Fitting an antibody to a mercuric ion binding protein

A surface that mixes greasy and polar groups poses an awkward chemical problem: a binder must cover the hydrocarbon without stranding charges or hydrogen-bonding groups away from water. This site on the mercuric ion binding protein from Alcaligenaceae set leucines and cysteines among serines, threonines and lysines. All structures and binding outcomes described here came from computational prediction, not from measurement.

Target sequence: MNRLKHLVFALCLWPFMAFGAEPSAQSVTIHIEGMTCSLCVTAINKALRSLPEVEKAKASLKNNEAVVIVPEGYPLETLLAEIEKTGYQGTIRSVAPVAASAGGKS

Starting antibody variable domains: VH: QVQLVESGGGLVKPGGSLRLSCAASGFTINILQPSWVRQAPGKGLEWVGRIEFYGDTYTTDYAAPVKGRFTFSRDDSKNTLYLQMSSLKTEDTALYYCTTYKEDESEGGELLSYWGQGTLVTVSS VL: DIQMTQSPSSLSASVGDRVTITCRASQSGVRLLNWYQQKPGKAPKFLIYAAHFLEGGVPSRFRGSGSGTDFTLTISSLQPEDFATYYCQQLYGKTTTFGQGTKVEIK

Predicted structure:
């Protein structure tokens, strides 16, 4: 009388193989020193949204920050360099994982 | 469509006062930085002042030569922006433009610039 | 306040020429460097914001570049409609200033 160990073992392996990792994104919060105007917000948004693979970007006067959605492993210094072209200085405040957005662009 | 029409220019003596109006049509809640820009005859552009909106409130900023003499304000009931000028000097003689920006969200955040035709202020004794 | 000095103050050029206009700040801290075009008797027209972004409908022969204290507007192949006066504008703190202007005239 053979035990069910072999069937249970096979079933456990199959679900793990079916759940492959999906591409992931990260939310980057950037502090932007001296962003004091609505036109400033528009320029920061345009600069960040012009970069390849930036999924979403939104600058905010209220918090003096921009929130940028990019692929995991994206070179964050590229975000800061693009902000610098507008005349502002950006500093990475935080990075957090998010679920990748299907087909979305900012 | 946003259209801006300035009025209230004219001849005034030094030390006098004048109020410029900028009547707007097609205004929406997403206009950016309503401003006054002036140009003396045969000279370049000079920024005078602006309104910045923060939610339901606003602040004003002025160029140094006019700070304390000019007041930028808004009357929402008339969809009109005002530049109150006092203690006028001959160097304030210029064509005064009202200008604003609008973000066009359908174009991925493109800025659109709107200018009036200007109203002439002459400060002369 | 930051002063913006444009160079040259005027120039003569022919259709098809490459034209370069510079705008230099008196100190660092310049933000939102913009460019405007103005024809006689007309209100200024917005061309470029934040040093290098073209406003919609601006022909691709216009290009803005630069950072820090030195900024450039380039017209790669001058057209008849490009004869005008050009202004840079910058933001510093809560104020903004224009350069003195550069007049581009037909040769």
């Amino acid at each position: 009388m053979n035990r069910l160990k072999h069937l249970v073992f096979a079933l456990c392996l199959w679900p793990f193989m079916a759940f492959g990792a999906e591409p992931s994104a990260q939310s980057v919060t950037i502090h932007i020193e001296g962003m004091t105007c609505s036109l400033c917000v528009t320029a920061i948004n345009k600069a960040l949204r012009s970069l390849p693979e930036v999924e979403k970007a939104k600058a905010s006067l209220k918090n003096n920050e921009a929130v940028v959605i990019v692929p995991e492993g994206y070179p964050l210094e590229t975000l800061l360099a693009e902000i610098e072209k507008t005349g502002y200085q950006g500093t990475i405040r935080s990075v957090a994982p998010v679920a990748a957005s299907a087909g979305g662009k900012s | 469509q946003v259209q801006l029409v300035e009025s209230g220019g004219g001849l005034v003596k030094p030390g006098g006062s004048l109020r410029l109006s900028c009547a707007a049509s097609g205004f929406t809640i997403n206009i950016l930085q309503p401003s006054w820009v002036r140009q003396a005859p045969g000279k370049g552009l000079e920024w005078v002042g602006r309104i910045e909106f923060y939610g339901d409130t606003y602040t004003t900023d002025y160029a140094a030569p006019v700070k304390g003499r000019f007041t930028f304000s808004r009357d929402d009931s008339k969809n009109t922006l005002y530049l109150q000028m006092s203690s006028l000097k001959t160097e304030d003689t210029a064509l005064y433009y009202c200008t604003t920006y609008k973000e066009d969200e359908s174009e991925g955040g493109e800025l659109l610039s709107y200018w009036g035709q200007g109203t002439l202020v002459t400060v002369s004794s | 306040d930051i002063q913006m000095t444009q160079s040259p103050s005027s120039l003569s050029a022919s259709v098809g020429d490459r034209v370069t206009i510079t705008c230099r700040a008196s100190q660092s801290g310049v933000r939102l460097l913009n460019w405007y075009q103005q024809k006689p008797g007309k209100a200024p027209k917005f061309l470029i914001y934040a040093a290098h972004f073209l406003e919609g409908g601006v022909p691709s022969r216009f290009r803005g570049s630069g950072s820090g204290t030195d900024f450039t507007l380039t017209i790669s192949s001058l057209q008849p409609e490009d004869f005008a006066t050009y202004y840079c504008q910058q933001l510093y703190g809560k104020t903004t200033t224009f350069g003195q202007g550069t007049k581009v005239e037909i040769k």

Residues were numbered sequentially along each chain, not by an antibody convention. Those marked heavy-chain or light-chain belonged to the antibody, and all others to the target. Each round was built on, and compared with, the best design so far.

The first round swapped heavy-chain Tyr101 to Val, removing a ring that rested against the target's Leu39. Predicted binding was essentially unchanged, and the swap was not kept. Valine only grazed Leu39, but light-chain Phe46 now reached that leucine and heavy-chain Glu103 formed a salt bridge with Arg49, which may have compensated.

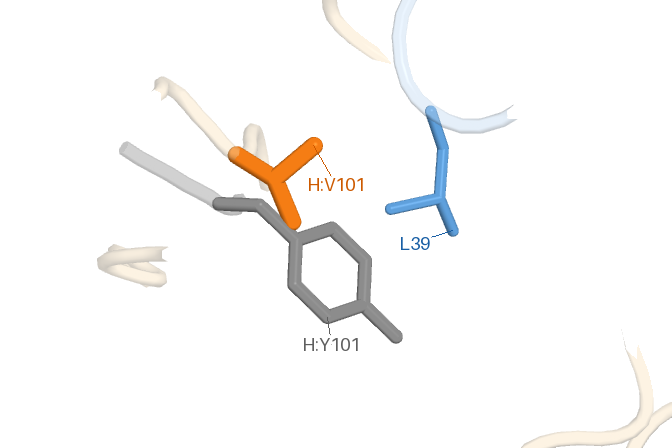
Heavy-chain Tyr101 to Val beside Leu39, with the old side chain gray, the new one orange and target residues blue. Each close-up shows one of several predicted models, with close polar atoms joined by dashes; a bond that most other predictions lack is treated as absent in the text.

Light-chain Phe53 to Lys came next, at a position lying against Lys46 and Ala47. The swap was predicted to impair binding and was dropped. No reliable bound structure emerged, but trading a nonpolar ring for a positive charge beside a target lysine was plausibly unfavorable.

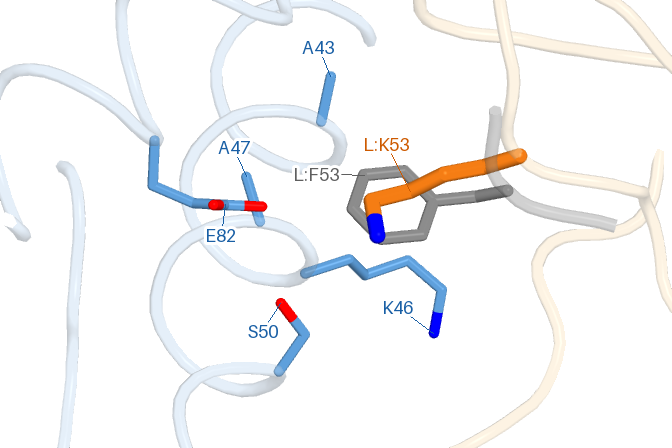
Light-chain Phe53 to Lys, with target Ala43, Lys46, Ala47, Ser50 and Glu82.

Round three combined heavy-chain Glu52 to Ser with light-chain Tyr49 to Gly. The glutamate had touched Cys37 and hydrogen-bonded to the side chain and backbone of Ser38, while the tyrosine had covered Ala43 and Lys46. The pair was predicted to bind far more weakly and was discarded. The complex could not be modelled with confidence, and either truncation might have been responsible.

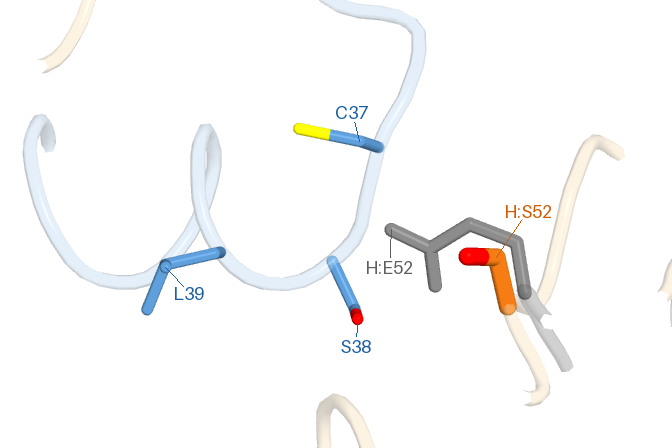
Heavy-chain Glu52 to Ser, near target Cys37, Ser38 and Leu39.

In round four, heavy-chain Gly55 to Glu placed a side chain where there had been no stable contact. The predicted effect was strongly positive, and this became the best design so far. The glutamate lay along Ser60, Leu61 and Lys62, hydrogen-bonding to Ser60 and to the backbone of the other two. Its carboxylate probably anchored a previously unused polar edge. Elsewhere, heavy-chain Arg50 gained contact with Cys37 and heavy-chain Tyr54 with Val41, although some other contacts lapsed.

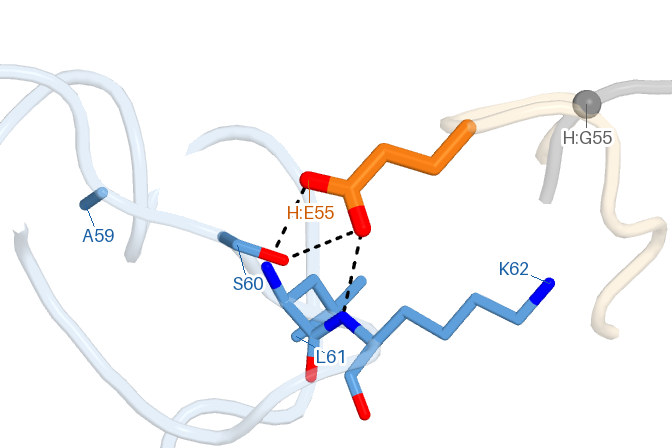
Heavy-chain Gly55 to Glu beside target Ala59, Ser60, Leu61 and Lys62, with the old binder laid onto the new pose.

Light-chain Leu91 to Arg then altered a residue that brushed Thr36, Cys40 and Tyr88. This was expected to reduce affinity sharply, so leucine stayed. Arginine reached Cys37, but heavy-chain Arg50 lost that cysteine and heavy-chain Tyr54 lost Ser38 and Val41. A long, charged side chain apparently disturbed its neighbors in this uncharged patch.

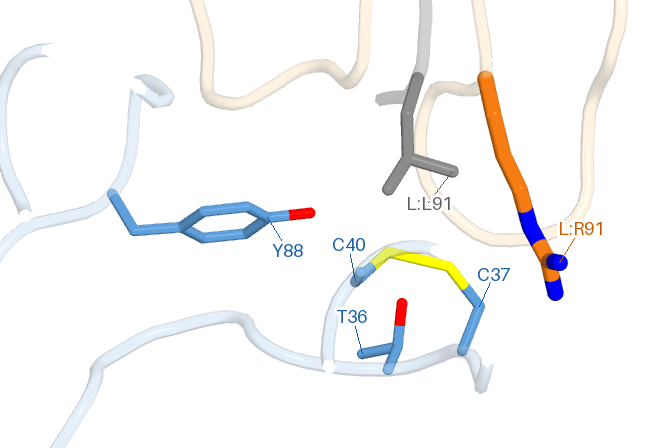
Light-chain Leu91 to Arg, among target Thr36, Cys37, Cys40 and Tyr88.

Round six paired heavy-chain Leu111 to Phe, at a contact with Leu39, with light-chain Phe53 to Asp, at the contact with Lys46 and Ala47. The design was predicted to bind much worse and was set aside. The new phenylalanine touched Leu39 and Thr42, whereas the aspartate made no lasting contact. Neither swap was tested alone, but with round two this hinted that light-chain position 53 preferred a nonpolar surface to either charge.

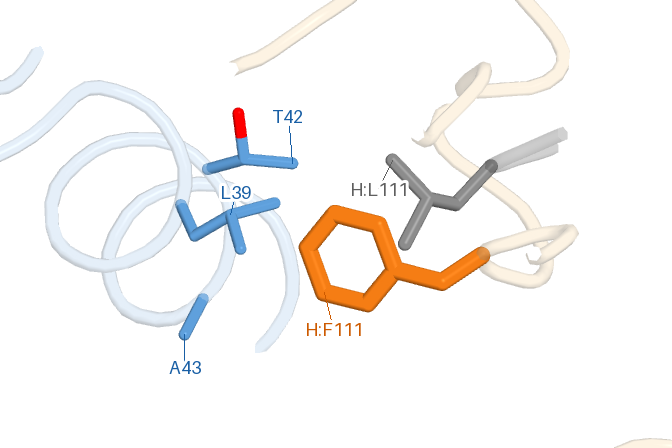
Heavy-chain Leu111 to Phe, facing target Leu39, Thr42 and Ala43.

Heavy-chain Tyr101 to Asn revisited the ring against Leu39. The predicted effect was strongly negative, and tyrosine was retained. There was no trustworthy structure to inspect. Since valine had been tolerated on the starting design, the polarity of asparagine was a likelier problem than its small size.

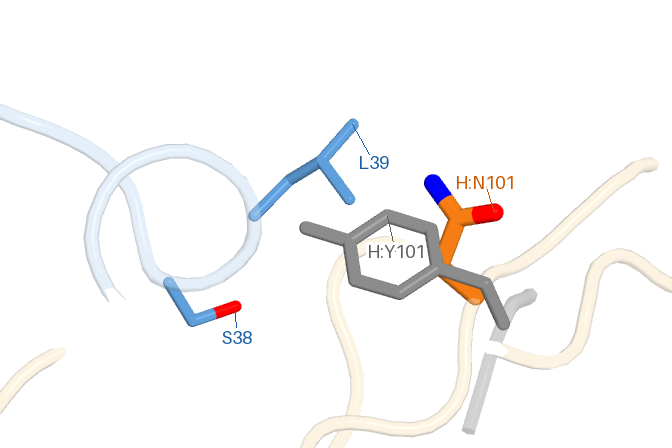
Heavy-chain Tyr101 to Asn, next to target Ser38 and Leu39.

Round eight made two swaps, heavy-chain Tyr54 to Trp and light-chain Leu32 to Ile. The tyrosine had rested on Ser38, Val41 and Leu61; the leucine had touched Leu39 and Cys40, with a backbone hydrogen bond to Thr86. Together they were predicted to impair binding severely and were abandoned. No dependable arrangement was found, leaving it open whether the larger ring, the altered branching or both fitted poorly.

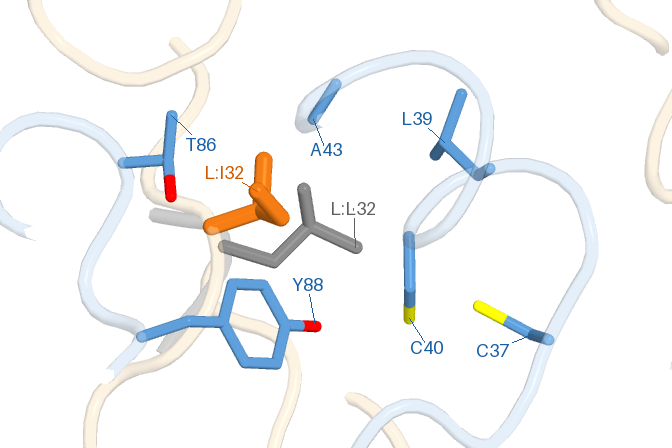
Light-chain Leu32 to Ile, with target Cys37, Leu39, Cys40, Ala43, Thr86 and Tyr88.

Heavy-chain Tyr54 to Phe removed just the hydroxyl from the ring on Ser38, Val41 and Leu61. It was predicted to bind about as well as before and was not adopted. Phenylalanine kept the same partners, suggesting that the hydroxyl contributed little.

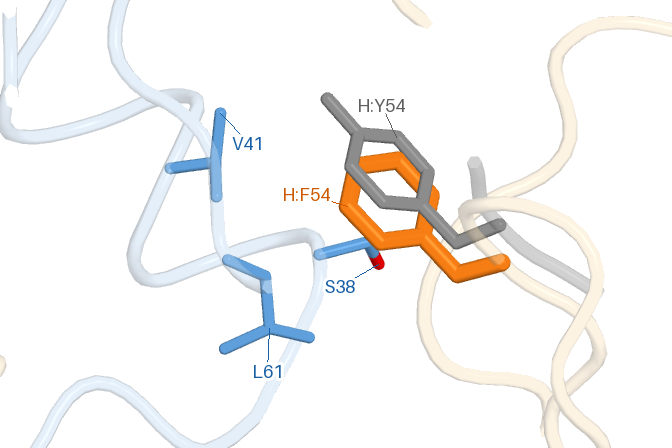
Heavy-chain Tyr54 to Phe, against target Ser38, Val41 and Leu61.

Round ten tried heavy-chain Glu52 to Thr, at the residue touching Cys37 and hydrogen-bonding to Ser38. A large reduction in affinity was expected, and glutamate remained. Threonine merely skimmed Thr36, while heavy-chain Arg50, Tyr54 and Glu55 also lost contacts. Like serine earlier, it probably lacked the reach and charge to hold Ser38.

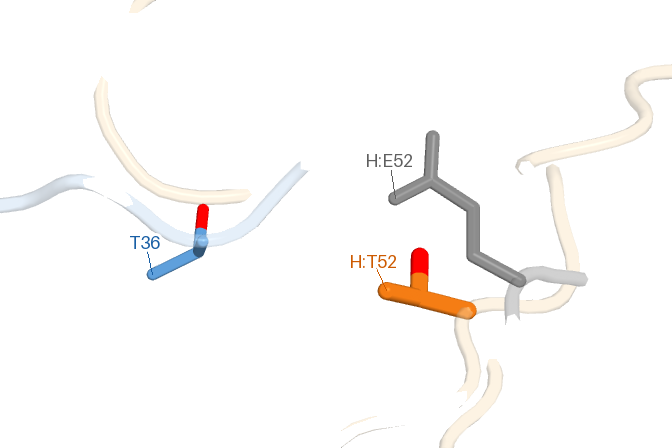
Heavy-chain Glu52 to Thr near target Thr36, with the old binder laid onto the new pose.

Light-chain Tyr49 to Leu changed a framework residue that by then lay on Leu39, Thr42 and Ala43. The swap was expected to enhance affinity and was carried forward. Leucine contacted Thr42, Ala43 and Lys46, and light-chain Arg31 regained a hydrogen bond to the Gly34 backbone. A compact aliphatic group may have suited this helix face better than a ring, while retaining the bulk that glycine lacked.

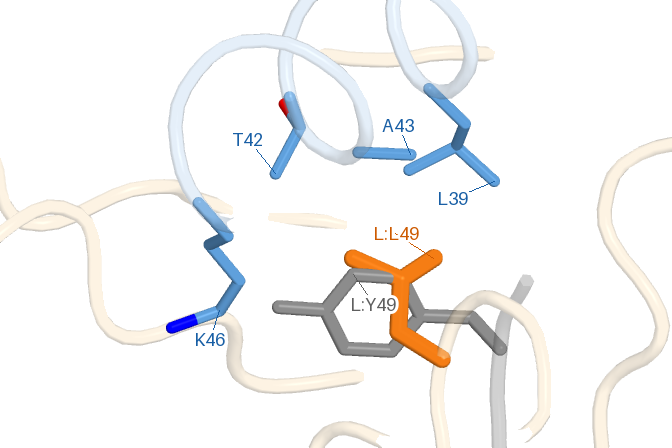
Light-chain Tyr49 to Leu, with target Leu39, Thr42, Ala43 and Lys46.

Round twelve joined heavy-chain Tyr54 to Phe, on Ser38, Val41 and Leu61, with light-chain Val30 to Pro, where valine had scarcely reached Gly87. The pair was predicted to bind more tightly, and both were kept. Phenylalanine preserved the ring's contacts, and proline settled against Gly34 and Tyr88. Light-chain Arg31 exchanged its Gly34 hydrogen bond for a backbone one with Gly87. Because the phenylalanine swap alone had been neutral on an earlier design, proline was the likelier contributor, perhaps by stiffening its loop.

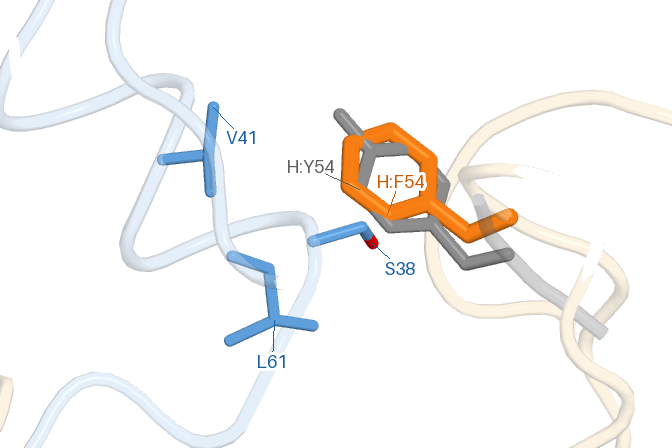
Heavy-chain Tyr54 to Phe, beside target Ser38, Val41 and Leu61.

Heavy-chain Thr57 to Glu and light-chain His52 to Phe followed together. The threonine had been marginally in touch with Lys62, and the histidine had leaned on Lys85. This design was predicted to bind worse and was not pursued. Phenylalanine still met Lys85, but the glutamate found no steady partner, and heavy-chain Phe54 and Glu55 lost contacts. An added negative charge may have unsettled that loop, though the swaps were not separated.

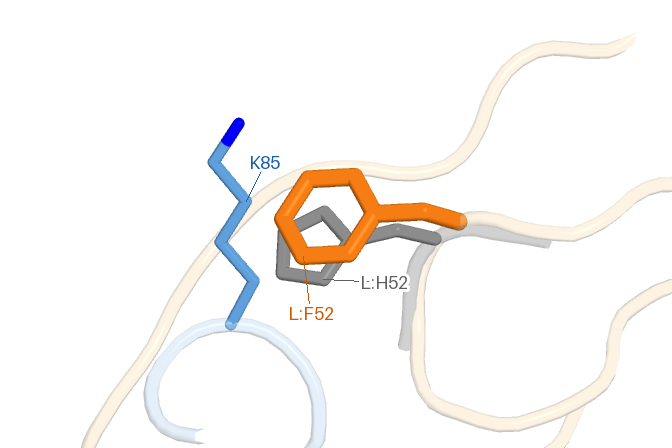
Light-chain His52 to Phe, alongside target Lys85.

Round fourteen coupled light-chain Leu32 to Met, on Leu39 and Tyr88, with light-chain Lys94 to Gly, at a faint contact with Thr36. The predicted effect was neutral, and neither was retained. Methionine added Cys40 to the leucine's partners and glycine stayed barely in reach of Thr36, so the extra contact brought no evident net benefit.

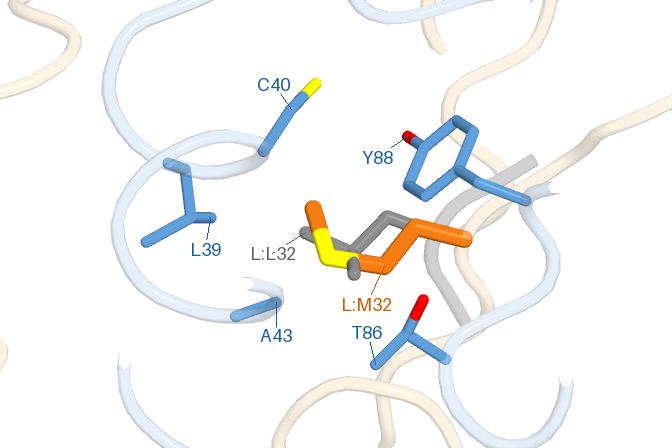
Light-chain Leu32 to Met, with target Leu39, Cys40, Ala43, Thr86 and Tyr88.

Light-chain Ala51 to Val enlarged a residue with no consistent target contact. Affinity was expected to stay about level, and alanine was left in place. Valine only brushed Lys85 and Thr86, probably too lightly to matter, and hydrogen bonds gained elsewhere did not shift the outcome.

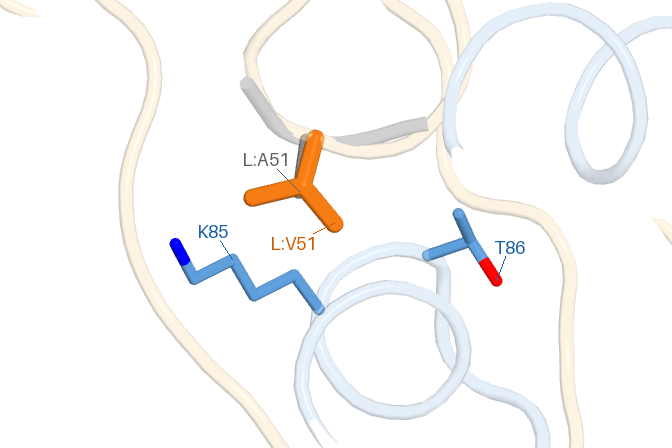
Light-chain Ala51 to Val, near target Lys85 and Thr86.

The best design overall came from round twelve, carrying heavy-chain Tyr54 to Phe and Gly55 to Glu, with light-chain Val30 to Pro and Tyr49 to Leu. It was predicted to bind far more tightly than the starting antibody, with a confidently modelled interface.

Final sequences: VH: QVQLVESGGGLVKPGGSLRLSCAASGFTINILQPSWVRQAPGKGLEWVGRIEFFEDTYTTDYAAPVKGRFTFSRDDSKNTLYLQMSSLKTEDTALYYCTTYKEDESEGGELLSYWGQGTLVTVSS VL: DIQMTQSPSSLSASVGDRVTITCRASQSGPRLLNWYQQKPGKAPKFLILAAHFLEGGVPSRFRGSGSGTDFTLTISSLQPEDFATYYCQQLYGKTTTFGQGTKVEIK

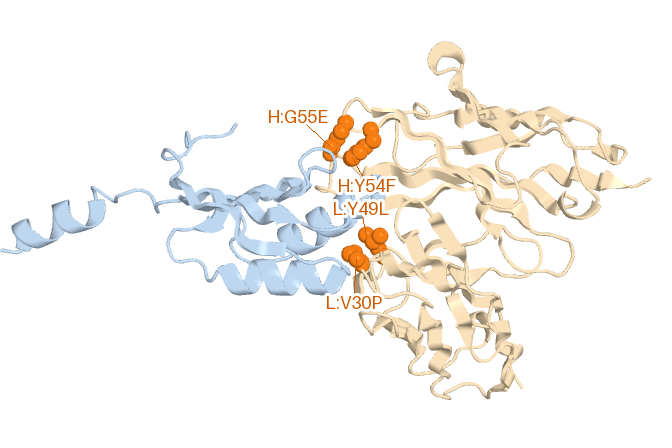
The whole final complex, with the target pale blue, the binder pale orange and side chains that differ from the start as orange spheres.

For this target, the predictions favored a nonpolar center secured by well-placed hydrogen bonds. Leu39 was best surrounded by hydrophobic side chains, supplied by heavy-chain Tyr101 and Leu111 and light-chain Leu32, Leu49 and Leu91. Glutamates suited heavy-chain position 52, facing Ser38, and position 55, facing Ser60 through Lys62. Between them, either phenylalanine or tyrosine covered Val41 and Leu61. Light-chain Phe53 against Lys46 and Ala47, and probably light-chain Pro30 against Gly34 and Tyr88, completed the rim. The predictions argued against shortening heavy-chain Glu52, putting a small polar residue at heavy-chain 101, or introducing charge at light-chain 53 or 91.